# An antibody Fv against the endonuclease VapC

The target was the tRNA(fMet)-specific endonuclease VapC from Planctomycetota: MNAIDTNILIYAVDTEEPEKSAKAIELLRRLSTEPVPLIVPWQVAVEFLACLRRWENAKRISRSQSQRYLAEFLMPMPIVHPSTKVLQASLELSSRHSLSHWDSLLLAACIEAGVQSLYSEDMSHGGTYDSVQIVNPFC

The starting Fv, with heavy (H:) and light (L:) chains each numbered sequentially: VH: QITLKESGPTLVKPTQTLTLTCTFSGFLLNSWGLGISWIRQPPGKALEWLASINYQDKKYNNPSLKSRLTVTKDTSKNQVVLTMTNMDPVDTATYYCARFLILQIINIFTAIWGQGTLVTVSS VL: DIQMTQSPSSLSTSVGDRVTITCRASQDISNALAWYQQKPGKAPKLLIYAASNLESGVASRFSGSGSGTDFTFTISSLQPEDVATYFCQQYESYSWTFGQGTKLEIK

Predicted starting complex, target first:
Amino acid sequence: MNAIDTNILIYAVDTEEPEKSAKAIELLRRLSTEPVPLIVPWQVAVEFLACLRRWENAKRISRSQSQRYLAEFLMPMPIVHPSTKVLQASLELSSRHSLSHWDSLLLAACIEAGVQSLYSEDMSHGGTYDSVQIVNPFC
Amino acid sequence: QITLKESGPTLVKPTQTLTLTCTFSGFLLNSWGLGISWIRQPPGKALEWLASINYQDKKYNNPSLKSRLTVTKDTSKNQVVLTMTNMDPVDTATYYCARFLILQIINIFTAIWGQGTLVTVSS
Amino acid sequence: DIQMTQSPSSLSTSVGDRVTITCRASQDISNALAWYQQKPGKAPKLLIYAASNLESGVASRFSGSGSGTDFTFTISSLQPEDVATYFCQQYESYSWTFGQGTKLEIK
Repeated sequence: MNAIDTNILIYAVDTEEPEKSAKAIELLRRLSTEPVPLIVPWQVAVEFLACLRRWENAKRISRSQSQRYLAEFLMPMPIVHPSTKVLQASLELSSRHSLSHWDSLLLAACIEAGVQSLYSEDMSHGGTYDSVQIVNPFC
Repeated sequence: QITLKESGPTLVKPTQTLTLTCTFSGFLLNSWGLGISWIRQPPGKALEWLASINYQDKKYNNPSLKSRLTVTKDTSKNQVVLTMTNMDPVDTATYYCARFLILQIINIFTAIWGQGTLVTVSS
Repeated sequence: DIQMTQSPSSLSTSVGDRVTITCRASQDISNALAWYQQKPGKAPKLLIYAASNLESGVASRFSGSGSGTDFTFTISSLQPEDVATYFCQQYESYSWTFGQGTKLEIK
């Protein structure tokens, strides 16, 4: 499976970053049509929602625009929920790697879901965490 | 390779029910933004959209034909089935299934069509 | 229903010529317009989406422009393999509609 990190979803809707937005949209278009399934980890979905709320509070987008992005972009995605086993697995990953709390949780959820490639700007391109390879689509 | 193949009868009699199956490979219909559409083309005429079903099992029928159309999916078999009741000679056409990806809010669109199957409606 | 009016219905021209085909929508469809090529007995092939975006693997001599209601498809230098019927499709609504097509031939 392929998974995407939060920044890719944010760039896809970010009118203030047209170059990265175009790359994120083309990546989503490609990954959604490949035989390898695309999934969105639950943590990524809730972080994206938090971004919409911050943009709304800053009056960068209206409440109706925020609700459109929620209903027409985020909610239709193939969102995957982690089991409680992810909690302990994240601690084991953190002990093996120098990872933040949230990165350890994301990777544990990806491993549980059977993700082979995680597309992320913020993690080291080409890095591998157990069975998950990091791919930076902006390099 | 992504492929779609239409199968079913090539000849039906007036008033009969047509059942067409779209069998696809190289993708999963439960993937984000994907759907299957049925489109027909009468000989020498424009394409006409019939029905669609998406990855969330939402269904859309052409309003001019909606009482005649049923679309269903079986994701375990990679199939989408169109049923069209009360066939008439004017329904003679090549019937296509197509996979589409549409997320208009971020300007995503693509479509890949099957080869089509000719269905003749005559006595 | 959103009606798509395409012109011309047929066109005969020479290799190397510029070809222009137009579509008009009965209401504003923003940029939700696709252009297809269809050869006899074959399925439609997507060339252009979002009015102006070239599909992957499509030759650069094909282009599209327009927004709202008026759209133009162009072949900059016609090649022998471009003999086909070309048509537009709107996808602004879930109820897709198609142009009637332009049959393109070489003199």

All structures and binding outcomes here were computed predictions, and none was measured in an experiment.

## Heavy-chain side chains near the target's Arg29 and Pro76

H:p.Thr110Asp rendered the binder neither more nor less potent in predicted binding, so the starting Fv remained the template, the best design so far. In CDR-H3, threonine had only grazed the target's Arg29 and Thr33, whereas aspartate formed a salt bridge with Arg29. That arginine already paired with L:Glu55, so a second acid may have had little to add.

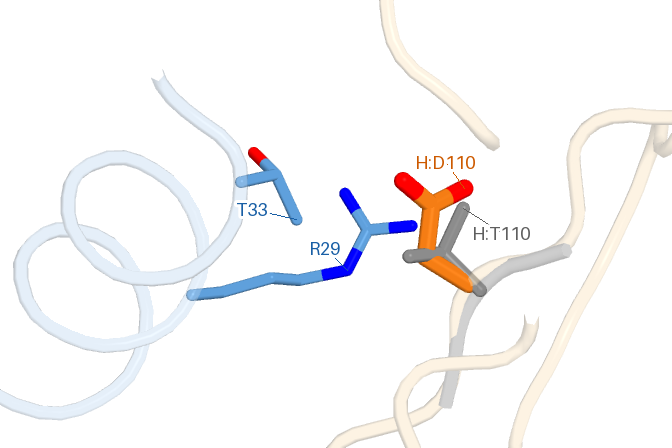
H:p.Thr110Asp beside target Arg29 and Thr33, with the old side chain gray, the new one orange and target residues blue. Only one of the repeated predictions is pictured each time, with dashes for its possible hydrogen bonds; a bond that most other predictions lack is treated as absent in the text.

The H:p.Tyr55Phe design was predicted to bind about as tightly as the template and was set aside. Removing this CDR-H2 hydroxyl cost a hydrogen bond to the backbone of target Pro76, but the ring still rested against the proline. The bond apparently contributed little.

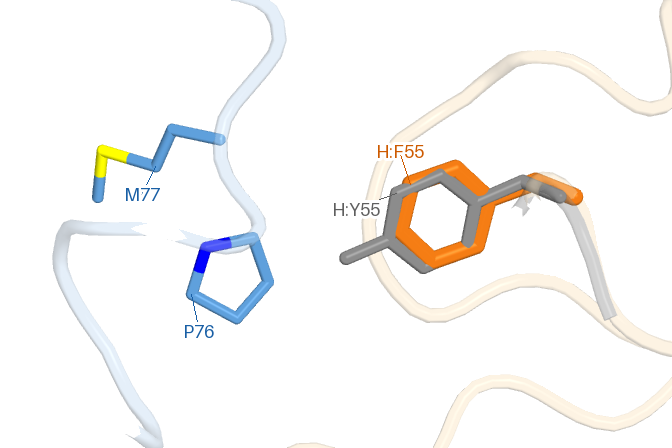
H:p.Tyr55Phe with target Pro76 and Met77.

## CDR-H3 along the target's helices

Introduced into the template, H:p.Ile108Leu produced a gain in predicted binding and was carried forward. Isoleucine had touched target Ile25 and Arg29; leucine, which branches farther from the backbone, met target Leu28 and Arg29. H:Arg99 also gained a hydrogen bond to the backbone of target Ser32, although some contacts elsewhere lapsed. Leucine's shape plausibly suited this helix better.

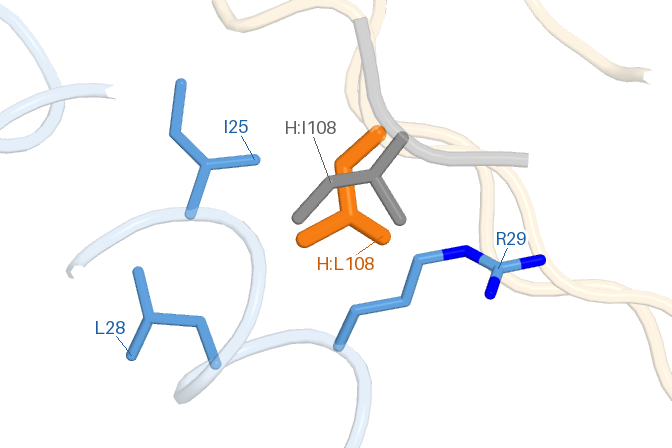
H:p.Ile108Leu with target Ile25, Leu28 and Arg29.

H:p.Phe109Glu made predicted binding far weaker than the template's. Both residues hydrogen-bonded to target Arg29 through their backbone, so direct contacts did not explain the loss. The binder shifted on the target, however, suggesting that the aromatic ring had supported the loop in a way a charged side chain could not.

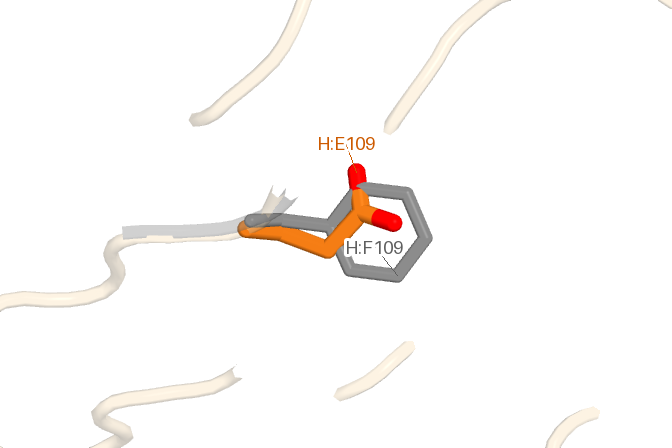
H:p.Phe109Glu, with no target residue near enough to be drawn.

The H:p.Thr110Glu design was computed to bind less tightly than the template. Threonine there lay against target Arg29 and Thr33, while glutamate kept only Arg29 and formed no salt bridge. The longer side chain may have placed its charge poorly for pairing.

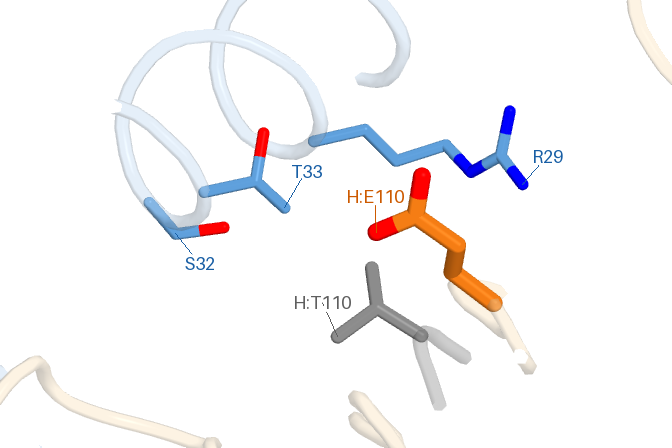
H:p.Thr110Glu with target Arg29, Ser32 and Thr33.

Placed in the same template, H:p.Ile106Leu produced a loss in modelled binding. The side chain stayed against target Phe73 but exchanged target Ile25 for Ala12, and H:Arg99 lost its hydrogen bond to target Ser32. Giving up the hydrophobic contact with Ile25 was one likely cost.

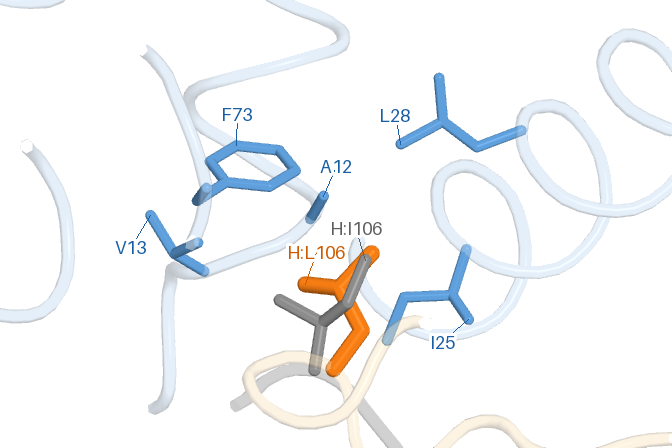
H:p.Ile106Leu among target Ala12, Val13, Ile25, Leu28 and Phe73.

Together, H:p.Ile105Tyr and H:p.Leu108Tyr rendered the binder far less potent in the prediction. In the template, H:Ile105 had lain against target Arg68, Tyr69 and Glu72, and H:Leu108 against target Leu28 and Arg29. The double mutant could not be placed reliably, so its contacts were unknown. Two bulky rings may have crowded the interface, but this design could not separate their effects.

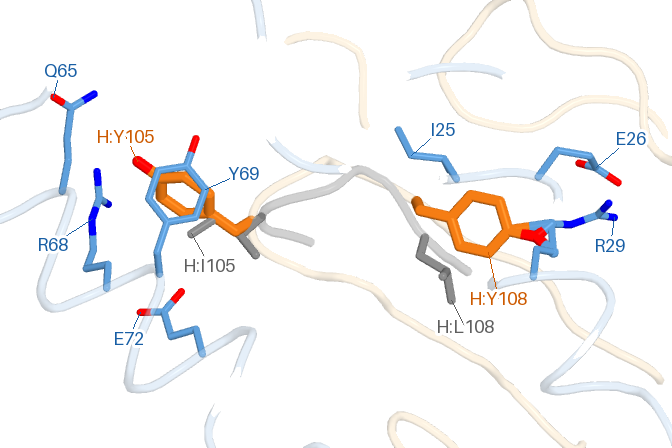
H:p.Ile105Tyr and H:p.Leu108Tyr with target residues including Ile25, Arg29, Arg68, Tyr69 and Glu72.

## The light chain and CDR-H3 around the target's Arg29

The L:p.Tyr49Phe design was expected to bind about as tightly as the template, which stayed unchanged. Either ring at this framework position leaned on target Arg29, so the hydroxyl seemed dispensable.

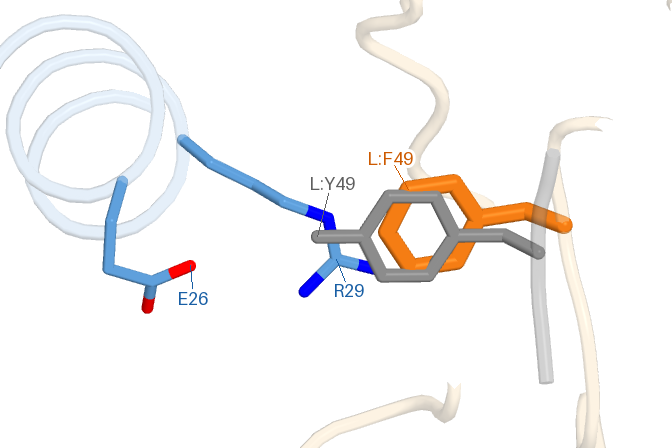
L:p.Tyr49Phe with target Glu26 and Arg29.

Introduced alone, H:p.Leu108Tyr produced a large loss in predicted binding. Tyrosine kept leucine's contacts with target Leu28 and Arg29 and even added a hydrogen bond to Ser32, so the contacts did not account for the result. The site probably accommodated a compact aliphatic group better than a long ring with a polar tip.

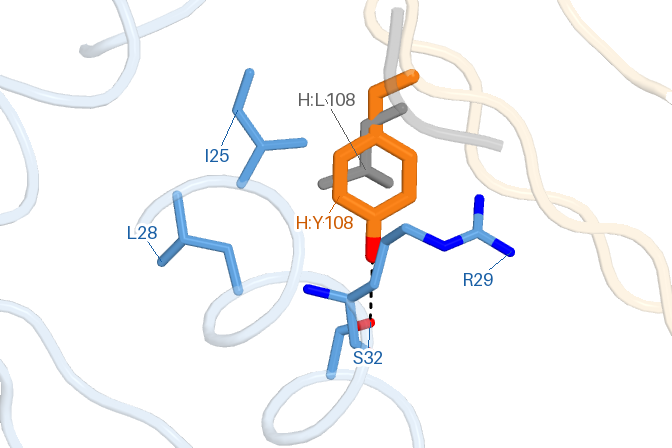
H:p.Leu108Tyr with target Ile25, Leu28, Arg29 and Ser32.

H:p.Leu103Val with L:p.Glu55Lys strengthened predicted binding, and this design became the template. In CDR-H3, leucine had only brushed target Glu72, Phe73 and Pro76, and valine brushed just the first two. In CDR-L2, glutamate's salt bridge to target Arg29 disappeared, and lysine found no stable partner on the target.

The binder also shifted. In CDR-H1, H:Leu28 reached target Pro35, while H:Trp32 gained target Phe73 and Pro76 and left Ser32 and Leu38. This new seating may have outweighed the lost salt bridge, but neither mutation could be credited alone.

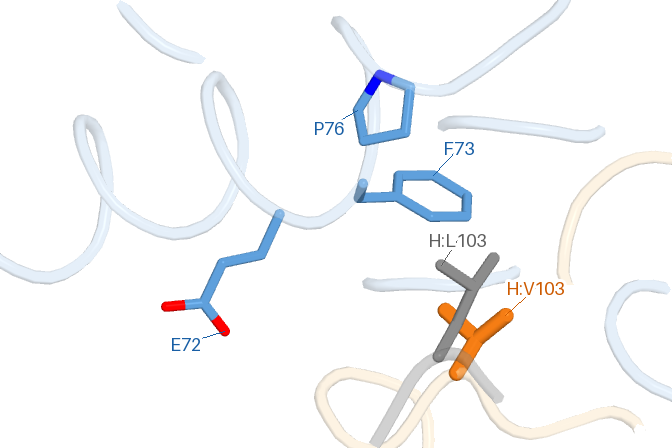
H:p.Leu103Val with target Glu72, Phe73 and Pro76.

## The CDR-H1 edge

The H:p.Gly26Met design was predicted to bind about as tightly as the new template and was not kept. Like glycine, methionine only skimmed target Thr33, Glu34 and Pro35. The added hydrophobic side chain apparently found little to bury itself against.

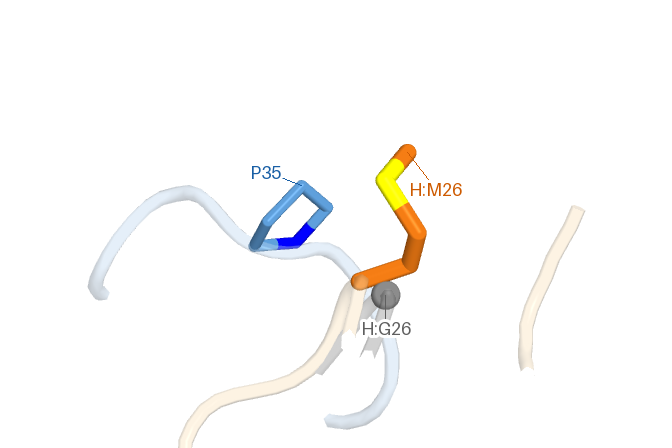
H:p.Gly26Met beside target Pro35.

## CDR-H3 from the target's Arg29 to Phe73

Introduced into this template, H:p.Thr110Asp produced a gain in computed binding and was carried forward. Aspartate preserved threonine's contact with target Arg29 and added a salt bridge. The same mutation had been neutral while L:Glu55 paired with that arginine. With L:Lys55 in its place, aspartate presumably supplied a missing countercharge, although the two templates also differed at H:103 and H:108.

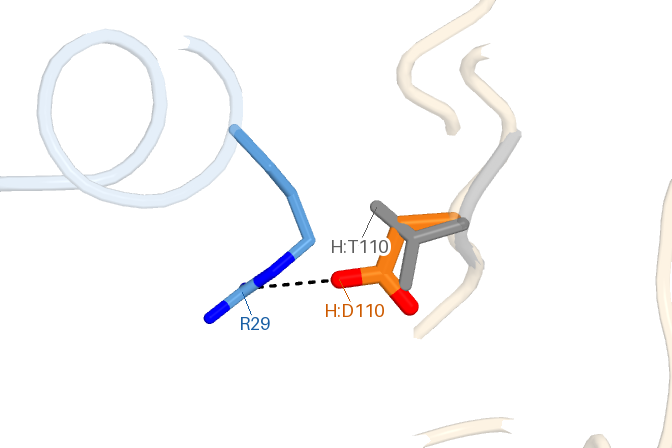
H:p.Thr110Asp beside target Arg29.

H:p.Ile106Val left the binder with far weaker predicted binding than the updated template. One carbon shorter, valine still touched target Phe73 but no longer reached Ile25. Some contacts formed elsewhere, yet H:Leu28 came away from target Pro35, Val36 and Pro37. A small deficit in CDR-H3 thus seemed to unsettle another loop as well.

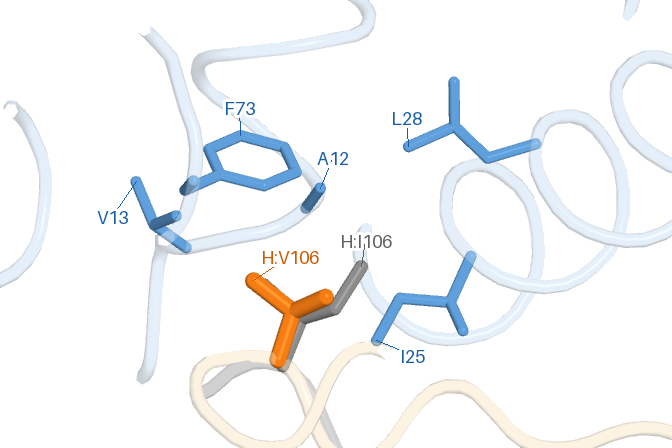
H:p.Ile106Val among target Ala12, Val13, Ile25, Leu28 and Phe73.

The H:p.Ile105Val design was modelled as binding less tightly than the template. Valine retained target Arg68, Tyr69 and Glu72 but lost Phe73, and H:Leu28 again left the target's Pro35 to Pro37 stretch. H:Val103 picked up a contact with Phe73, apparently too little to replace isoleucine's reach.

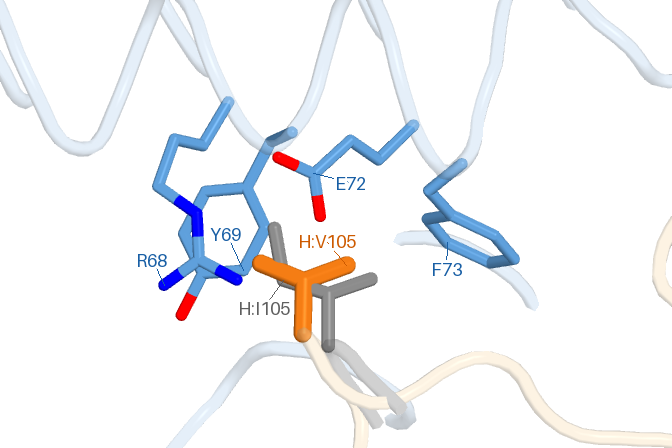
H:p.Ile105Val with target Arg68, Tyr69, Glu72 and Phe73.

In this template, H:p.Ile106Leu produced no net change in predicted binding and was not adopted. Leucine again reached target Ala12, but this time it kept both Ile25 and Phe73. Both unfavorable designs at this position had lost Ile25, which suggested that spanning Ile25 and Phe73 mattered more than which isomer did so.

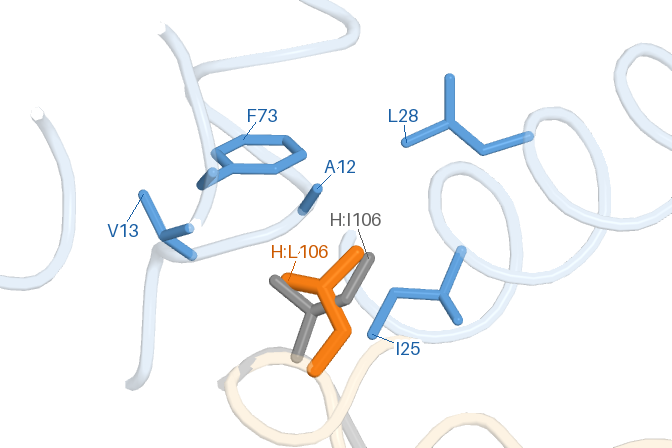
H:p.Ile106Leu with target Ala12, Val13, Ile25, Leu28 and Phe73.

## The interface as a whole

The best design combined H:p.Leu103Val, H:p.Ile108Leu, H:p.Thr110Asp and L:p.Glu55Lys. It ranked far above the starting Fv in predicted binding, and its interface was modelled with confidence.

Its sequence was: VH: QITLKESGPTLVKPTQTLTLTCTFSGFLLNSWGLGISWIRQPPGKALEWLASINYQDKKYNNPSLKSRLTVTKDTSKNQVVLTMTNMDPVDTATYYCARFLIVQIINLFDAIWGQGTLVTVSS VL: DIQMTQSPSSLSTSVGDRVTITCRASQDISNALAWYQQKPGKAPKLLIYAASNLKSGVASRFSGSGSGTDFTFTISSLQPEDVATYFCQQYESYSWTFGQGTKLEIK

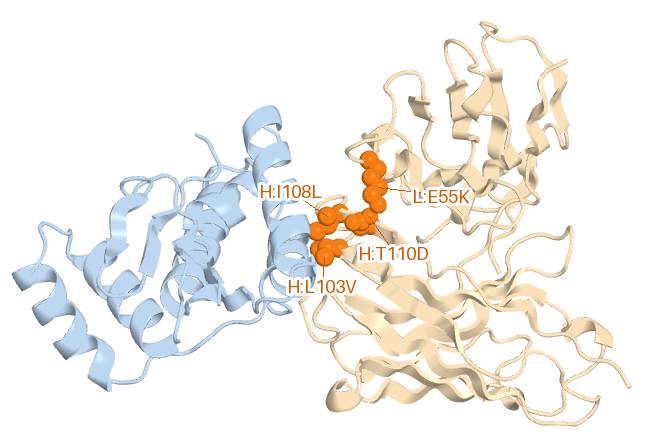
The whole final complex, with the target pale blue, the binder pale orange and side chains that differ from the start as orange spheres.

The predictions favored medium-sized aliphatic side chains in CDR-H3 against the target's helices. In the best design, H:Ile105 covered target Arg68, Tyr69, Glu72 and Phe73, H:Ile106 spanned target Ile25 and Phe73, and H:Leu108 had settled against target Ile25 and Arg29. They also favored a short acid, H:Asp110, opposite target Arg29 when L:Glu55 was absent.

Around this core, H:Leu28 lay along target Pro35 to Pro37, and H:Trp32 met target Leu28, Phe73 and Pro76 to Pro78. H:Arg99 touched target Thr33, and H:Leu101 touched target Arg29 and Ser32. These binder residues were never mutated, so their importance rested on modelled contacts alone.

Hydroxyls at H:55 and L:49, and added bulk at H:26, made little predicted difference. The choices to avoid were valine at H:105 or H:106, tyrosine at H:108, and glutamate in place of H:Phe109 or, in the one template tried, at H:110. Overall, the predictions favored a close hydrophobic fit and a well-placed countercharge for target Arg29 over extra hydrogen bonds from tyrosine.